# A minibinder against a Pseudomonadota protein adenylyltransferase

Target protein adenylyltransferase: MKLRTVDISKADTRFCNVQWIEKESGKIFGMLRKEDYLTSLSRDQLVAKAAEYYGDINMIHPFREGNGRAQRIFFEHLIVNAGFDITWEGINPERWIKANEATVVCNYAPLADIFENCIGEPLAP

Starting minibinder: MTLEEKKQKVREKFKSNFTAEILINHLDFMEKRGPSFEAFRALFLDEGVLSKEDAEWLKDLVNQ

Here is the predicted structure of the unmutated complex.
Amino acid sequence: MKLRTVDISKADTRFCNVQWIEKESGKIFGMLRKEDYLTSLSRDQLVAKAAEYYGDINMIHPFREGNGRAQRIFFEHLIVNAGFDITWEGINPERWIKANEATVVCNYAPLADIFENCIGEPLAP
Amino acid sequence: MTLEEKKQKVREKFKSNFTAEILINHLDFMEKRGPSFEAFRALFLDEGVLSKEDAEWLKDLVNQ
């Protein structure tokens, strides 16, 4: 996998950015593994935790291609593995952008509201 | 080979937390929903998550 290793132009922090990304990703994915990939949560807990993880992962920008498709597919798999259906259809793009911006200041409620609508019915085992 | 043995092989091969976790999550997904060419292409080919050689390695692993 290619992590985000390209210099964020004009900054003299390229090496530090790469180290920080690996360090923070280790923490986030370590917590996810410790929480059993969210597979033991109620639907309401899953919605809240998915929004928190989504915002936190997005802040470290671990995927190189910037349209967020890989991250959305990762979360599709995560939610399906937890036993629920999910779709991104019908999301207003401006609402999506604002919800992700709110996570920068640790306000996950707007993104959780979107996930509430995106995460659907329990899947058969 | 069991799903857990395949996951172990992935953790041994890939030192990056992102690569290992993405692949393990995908293995679990395939167990529940079967293969998805769109997901495989998006994660591993379009986003550059795996080299061509590593993608072939993963394909071989899945078939064991």
């Amino acid at each position: 996998m290619k992590l985000r290793t390209v210099d964020i132009s004009k900054a003299d922090t390229r090496f530090c950015n790469v180290q920080w990304i690996e360090k923070e990703s280790g923490k986030i994915f370590g917590m996810l593994r410790k929480e059993d990939y969210l597979t033991s949560l109620s639907r309401d807990q899953l919605v809240a935790k998915a929004a928190e993880y989504y915002g936190d992962i997005n802040m470290i920008h671990p995927f190189r291609e910037g349209n967020g498709r890989a991250q959305r597919i990762f979360f599709e798999h995560l939610i399906v593995n937890a036993g629920f259906d999910i779709t991104w259809e019908g999301i207003n793009p401006e609402r999506w952008i604002k919800a992700n911006e709110a996570t920068v200041v640790c306000n996950y409620a707007p993104l959780a509201d979107i996930f509430e609508n995106c995460i659907g019915e329990p899947l058969a085992p | 080979m069991t799903l857990e043995e395949k996951k172990q092989k992935v953790r041994e091969k890939f030192k990056s937390n992102f690569t290992a976790e993405i692949l393990i999550n995908h293995l679990d997904f395939m167990e529940k929903r079967g293969p998805s060419f769109e997901a495989f292409r998006a994660l591993f080919l379009d986003e550059g998550v795996l080299s061509k050689e590593d993608a072939e390695w993963l394909k071989d692993l899945v078939n064991q």

All structures and binding effects were computed, not measured.

## Helix 3 and the start of helix 2

The first mutant, D46P, was predicted to impair binding relative to the starting design, which remained the baseline. In helix 3, binder Asp46 had formed a salt bridge with target Arg69. Proline removed that charge and may also have strained the helix, and the binder could no longer be placed reliably.

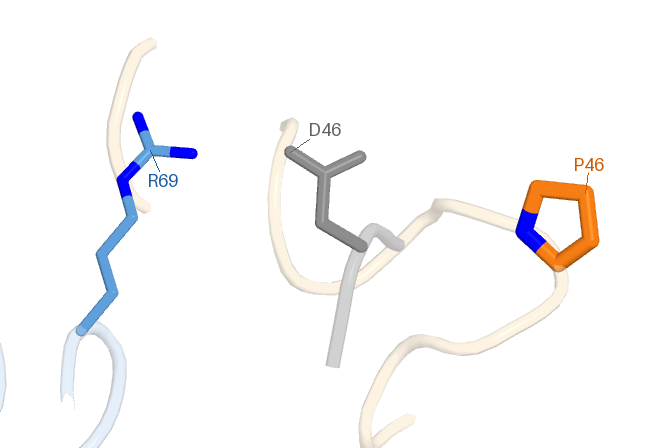
D46P laid onto the baseline pose near target Arg69, with the old side chain in gray, the new one in orange and the target in blue. The close-ups each come from a single predicted structure, whose polar contacts are dashed; a bond that most other predictions lack is treated as absent in the text.

With F18K, predicted binding was much weaker. Binder Phe18, in helix 2, had rested against target Phe29 and Pro62, whereas the mutant had no convincing docked position. That nonpolar patch was probably a poor home for a charged amine.

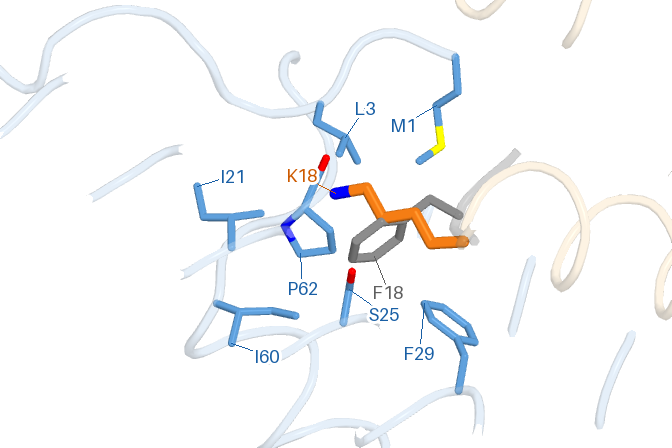
F18K laid onto the baseline pose, with target Ser25, Phe29, Ile60 and Pro62.

## The periphery and the two ends of helix 2

L50V scored about level with the baseline and was not kept. Binder Leu50, in a loop, had no consistent partner, and valine only grazed target Met1. Binder Arg33 gained a contact with target Val80, to no evident benefit.

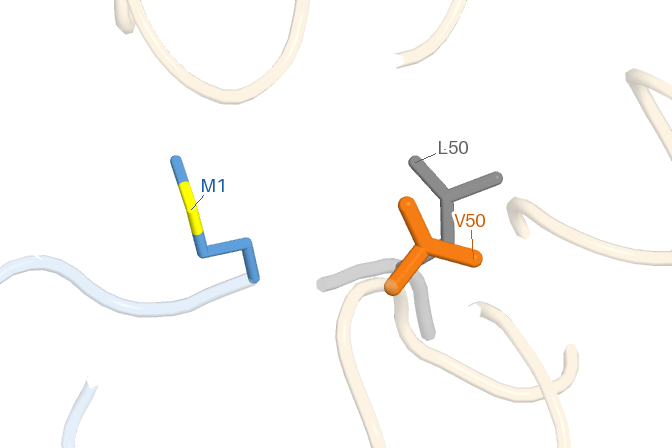
L50V beside target Met1.

F29H was expected to reduce affinity. Binder Phe29, late in helix 2, had lain against target His77 and Val80, its backbone hydrogen-bonded to target Asn81. Histidine left the placement uncertain, perhaps because a smaller, more polar ring covered that surface less well.

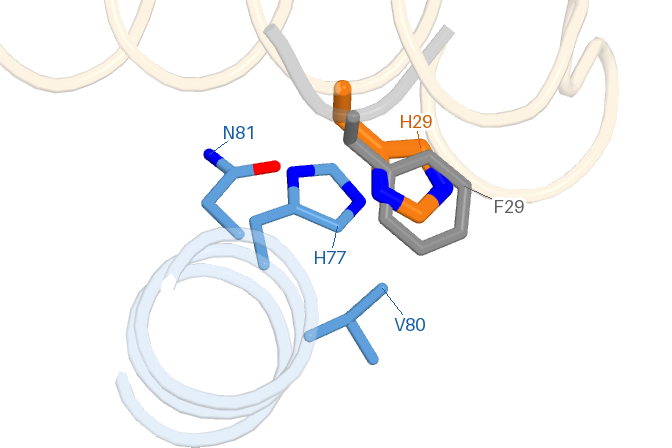
F29H with target His77, Val80 and Asn81.

T19V left predicted binding essentially unchanged and was set aside. Neither threonine nor the similarly sized valine made steady target contact from this helix 2 position, although binder Arg33 again picked up target Val80.

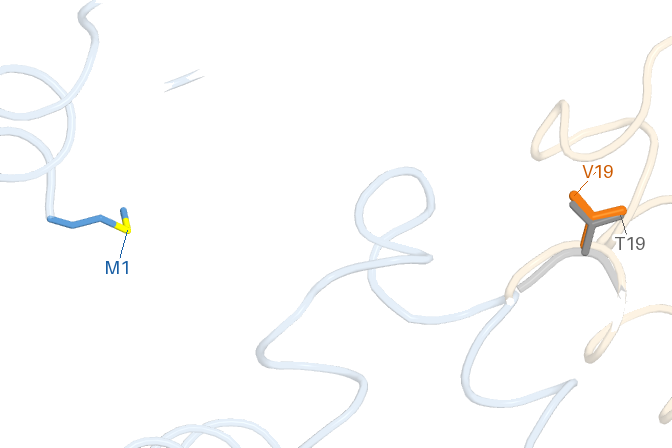
T19V with target Met1.

N17V+F29Y+R41F was predicted to improve binding and became the baseline. Binder Asn17 had only brushed target Gly26, while Val17 settled against target Ser25 and Phe29. Binder Tyr29 kept the contacts of the phenylalanine it replaced, position 41 in helix 3 had no steady partner before or after, and binder Arg33 added target Val80. The new nonpolar packing at position 17 was a plausible source of the gain, but no edit was tested alone.

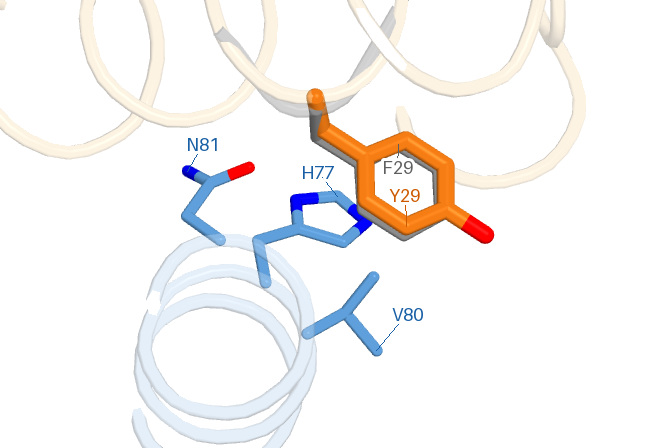
F29Y with target His77, Val80 and Asn81.

V17F+F18V+E47Y scored below this new baseline. Binder Phe17 reached target Phe29, Gly30 and Arg33, but shrinking binder Phe18 traded target Ile57, Pro62 and Phe63 for Ser25, retaining only Phe29. In helix 3, binder Glu47 had leaned on target Arg69; tyrosine instead met target Glu65, Gly66 and Ala70 and hydrogen-bonded to the Gly66 backbone. Binder Ile22 also replaced binder Glu21 against target Phe29, and binder Asn25 lost target His77. The new rings apparently did not make up for the losses, though the edits could not be judged separately.

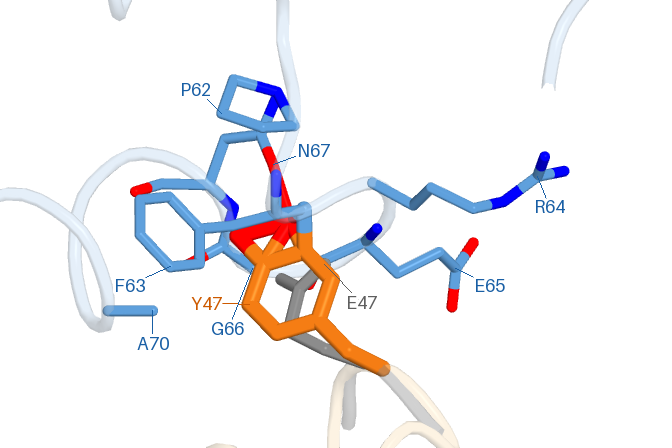
E47Y, with the old binder laid onto the new pose near target Glu65, Gly66 and Ala70.

## Helix 2 along target Phe74 and Asn81

N25Q was predicted to weaken binding. Binder Asn25 had touched target Phe74 and His77 and formed hydrogen bonds to the Phe74 backbone and to Asn81. Glutamine kept the Asn81 bonds and Phe74 packing and reached target Tyr37, but lost His77 and the bond to the Phe74 backbone. One extra methylene probably carried the amide out of register.

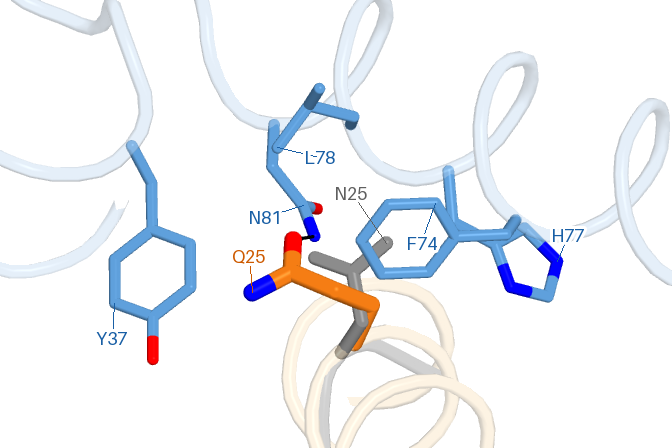
N25Q among target Tyr37, Phe74, His77, Leu78 and Asn81.

For F18D+N25D+E47L, predicted binding was weaker. The binder docked differently: its Asp18 only skimmed target Glu22 and Lys23, its Asp25 moved to target Arg33, and its Leu47 lay against target Phe29, Ile60 and His61 rather than Arg69. Carboxylates likely suited neither the nonpolar site of binder Phe18 nor the hydrogen-bond donor role of binder Asn25.

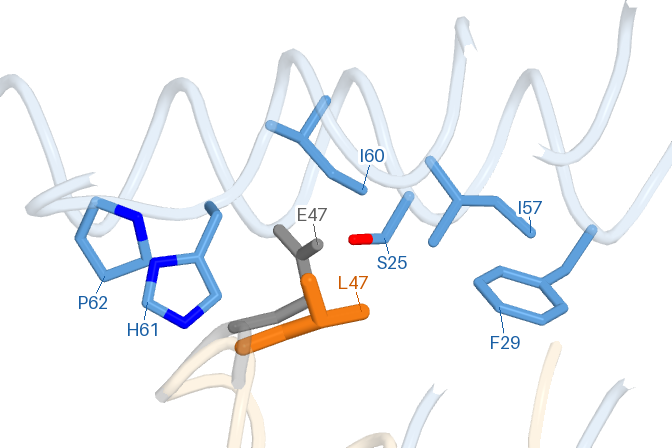
E47L, with the old binder laid onto the new pose near target Phe29, Ile60 and His61.

E21P+K32R+R33I scored far below the baseline. Binder Glu21 had touched target Phe29, paired with target Arg33 and hydrogen-bonded to target Tyr37. Binder Lys32 and Arg33 had bonded to the backbones of target Asn81 and Ala124, respectively. No dependable complex emerged. Proline within helix 2 was an obvious suspect, but the other edits may have contributed.

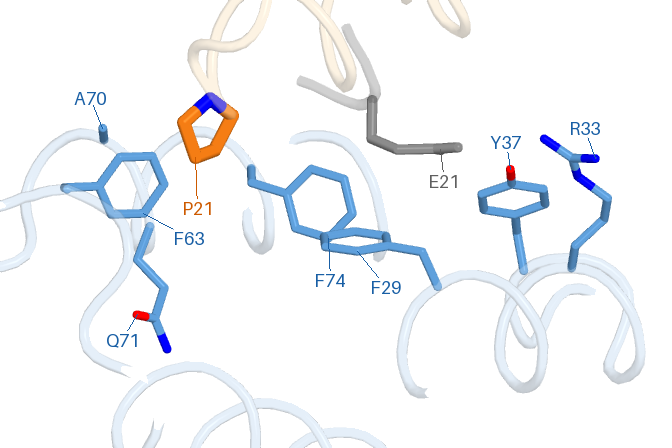
E21P laid onto the baseline pose, with target Phe29, Arg33, Tyr37 and Phe74.

K32E was expected to reduce affinity sharply. Binder Lys32 had donated a hydrogen bond to the backbone of target Asn81, and the mutant could not be docked with any certainty. Glutamate cannot donate that bond, and its negative charge may have been unwelcome near the carbonyl oxygens of the target helix.

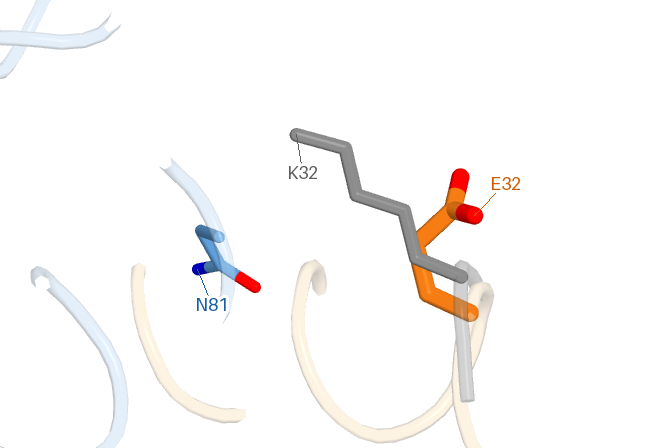
K32E beside target Asn81.

## Helix 3 and the patch around target Tyr37

F44M was predicted to strengthen binding and was carried into the baseline. Neither side chain made steady target contact from this helix 3 position, so the contacts did not explain the result. Flexible methionine may have altered the binder's own packing.

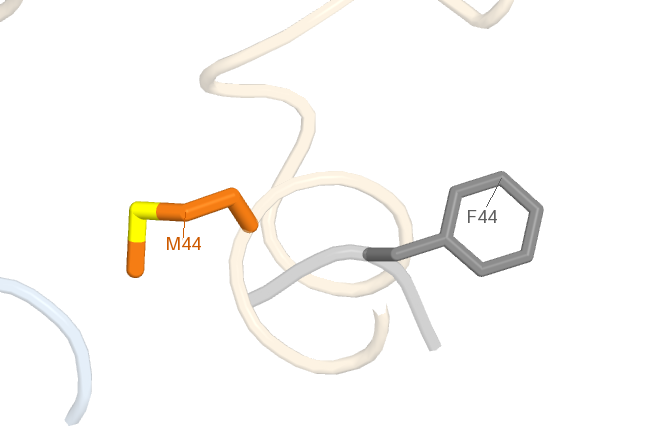
F44M, with no target residue close enough to be drawn.

E21L was predicted to impair binding severely. In this baseline, binder Glu21 lay against target Phe29 and Tyr37 and hydrogen-bonded to the latter. Leucine had no polar group to offer, and the binder took a different pose, with this side chain against target Ile21 and Ser25.

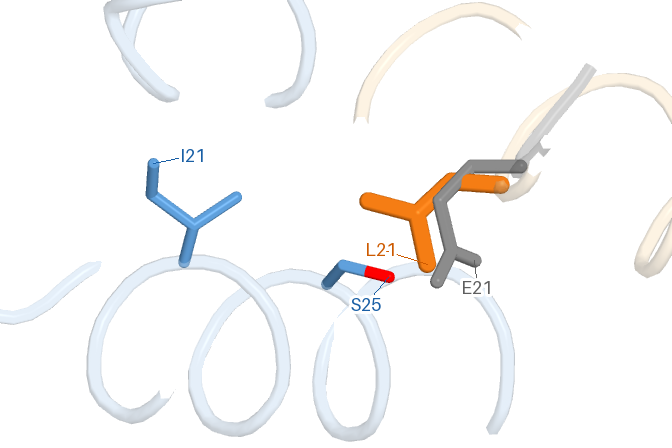
E21L, with the old binder laid onto the new pose near target Ile21 and Ser25.

With R11D+E21M+N25I, predicted binding was far weaker. In helix 1, binder Asp11 turned a like-charge encounter with target Arg33 into a salt bridge. Binder Met21 spread across target Phe29, Arg33, Tyr37 and Phe74, and binder Ile25 across target Tyr37, Phe74, His77 and Leu78. However, the hydrogen bonds from positions 11 and 21 to target Tyr37 disappeared, as did the side-chain bonds of position 25, and binder Phe40 left target His77. Broader packing and a new ion pair seemed a poor exchange for those directional bonds.

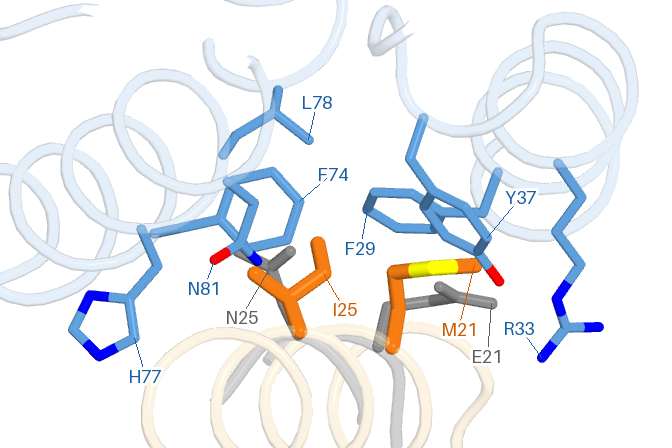
N25I and E21M among target Phe29, Arg33, Tyr37, Phe74 and His77.

E21M on its own scored far below the baseline. Methionine still touched target Phe29 and Tyr37, but without the hydrogen bond. The pose shifted, binder Arg11 lost its bond to target Tyr37 and drew away from target Arg33, and binder Val17 lost target Ser25. Together with E21L, this suggested that the carboxylate helped hold the binder in register.

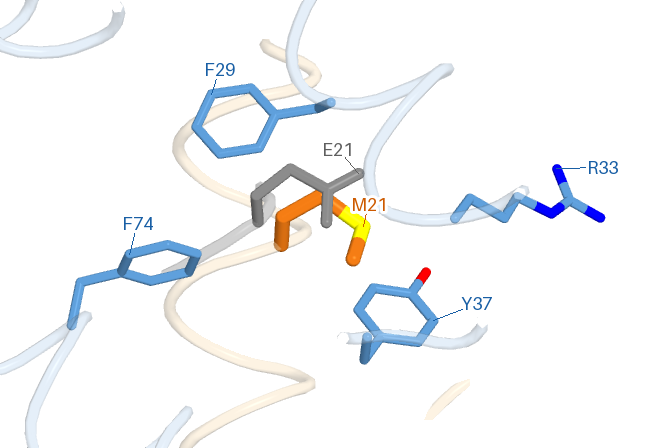
E21M with target Phe29, Arg33, Tyr37 and Phe74.

## The target helix from Val80 back to Arg69

R33K made little difference to predicted binding, and the baseline kept arginine. At this helix 2 position, lysine preserved both the positive charge and the contact with target Val80. Binder Lys32 lost its hydrogen bond to target Asn81 without apparent cost, implying that K32E had suffered from more than the loss of that bond.

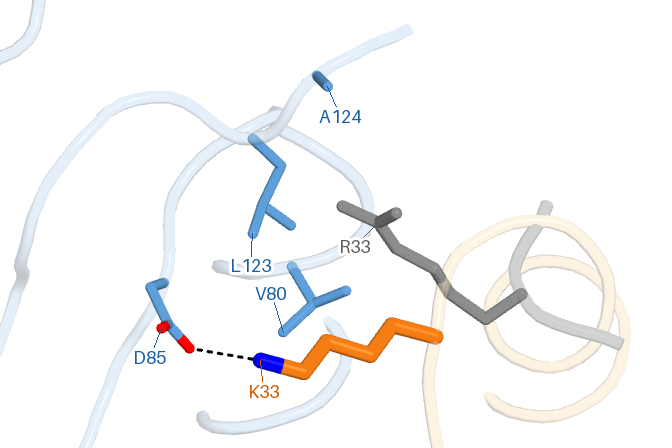
R33K with target Val80, Asp85, Leu123 and Ala124.

H26Y was expected to enhance affinity and joined the baseline. Binder His26, in helix 2, had both touched and hydrogen-bonded to target His77. Tyrosine kept only the packing, while binder Arg33 regained a hydrogen bond to the backbone of target Ala124. The larger ring may have fitted the surface better or subtly reseated the helix.

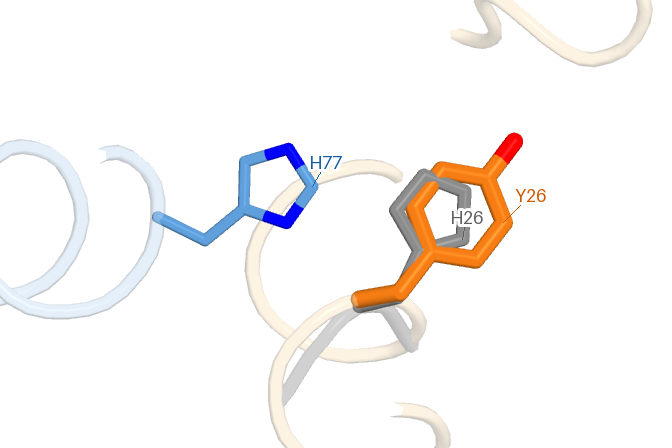
H26Y beside target His77.

D46Y was predicted to weaken binding and was not kept. Binder Asp46 had held its salt bridge with target Arg69, which tyrosine scarcely reached. Since proline had also fared poorly here, loss of the negative charge was the simplest shared explanation.

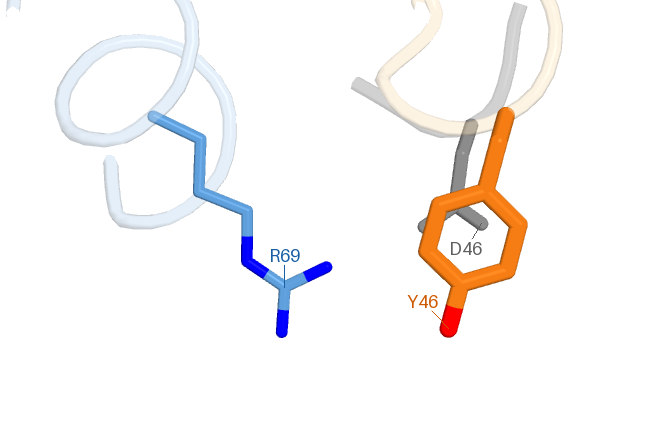
D46Y beside target Arg69.

## The whole interface

The best design carried N17V+H26Y+F29Y+R41F+F44M. Its interface was modelled with confidence, and its predicted binding was far stronger than that of the starting design.

Final minibinder: MTLEEKKQKVREKFKSVFTAEILINYLDYMEKRGPSFEAFFALMLDEGVLSKEDAEWLKDLVNQ

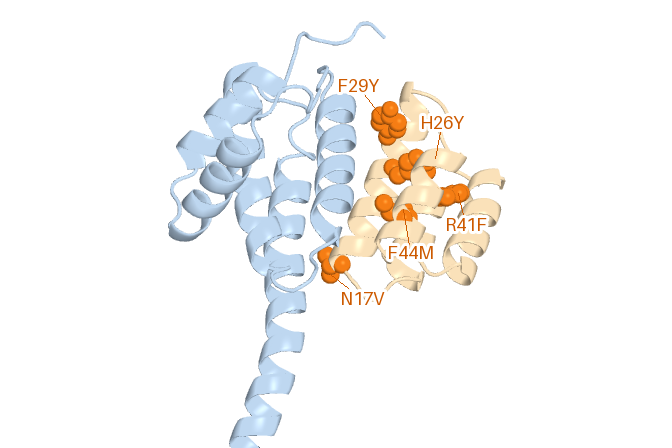
The final complex, with the target in pale blue, the binder in pale orange and the side chains that differ from the start as orange spheres.

The predictions favored an interface carried mainly by binder helix 2, with two nonpolar patches. Binder Val17 and Phe18 covered the area around target Phe29, with binder Ile22 nearby on target Phe74. Further along, large aromatic side chains at binder positions 26 and 29 lay over target His77, the latter also reaching Val80.

Among these contacts, the models preferred specific polar groups: binder Glu21, joined by Arg11, hydrogen-bonding to target Tyr37, and the short amide of binder Asn25 linking the target Phe74 backbone and Asn81. They also favored lysine at binder position 32, accepted arginine or lysine at 33, and preferred aspartate at 46, which faced target Arg69 alongside binder Glu47. Methionine was favored at binder position 44 despite having no steady target contact.

The changes to avoid in the binder, by these predictions, were a charge at 18, a nonpolar replacement at 21, a longer amide at 25, histidine at 29, an acid at 32 and loss of the acid at 46. Neither mutant that put proline into a contacting helix fared well, and added hydrophobic contact did not compensate for losing the central hydrogen bonds.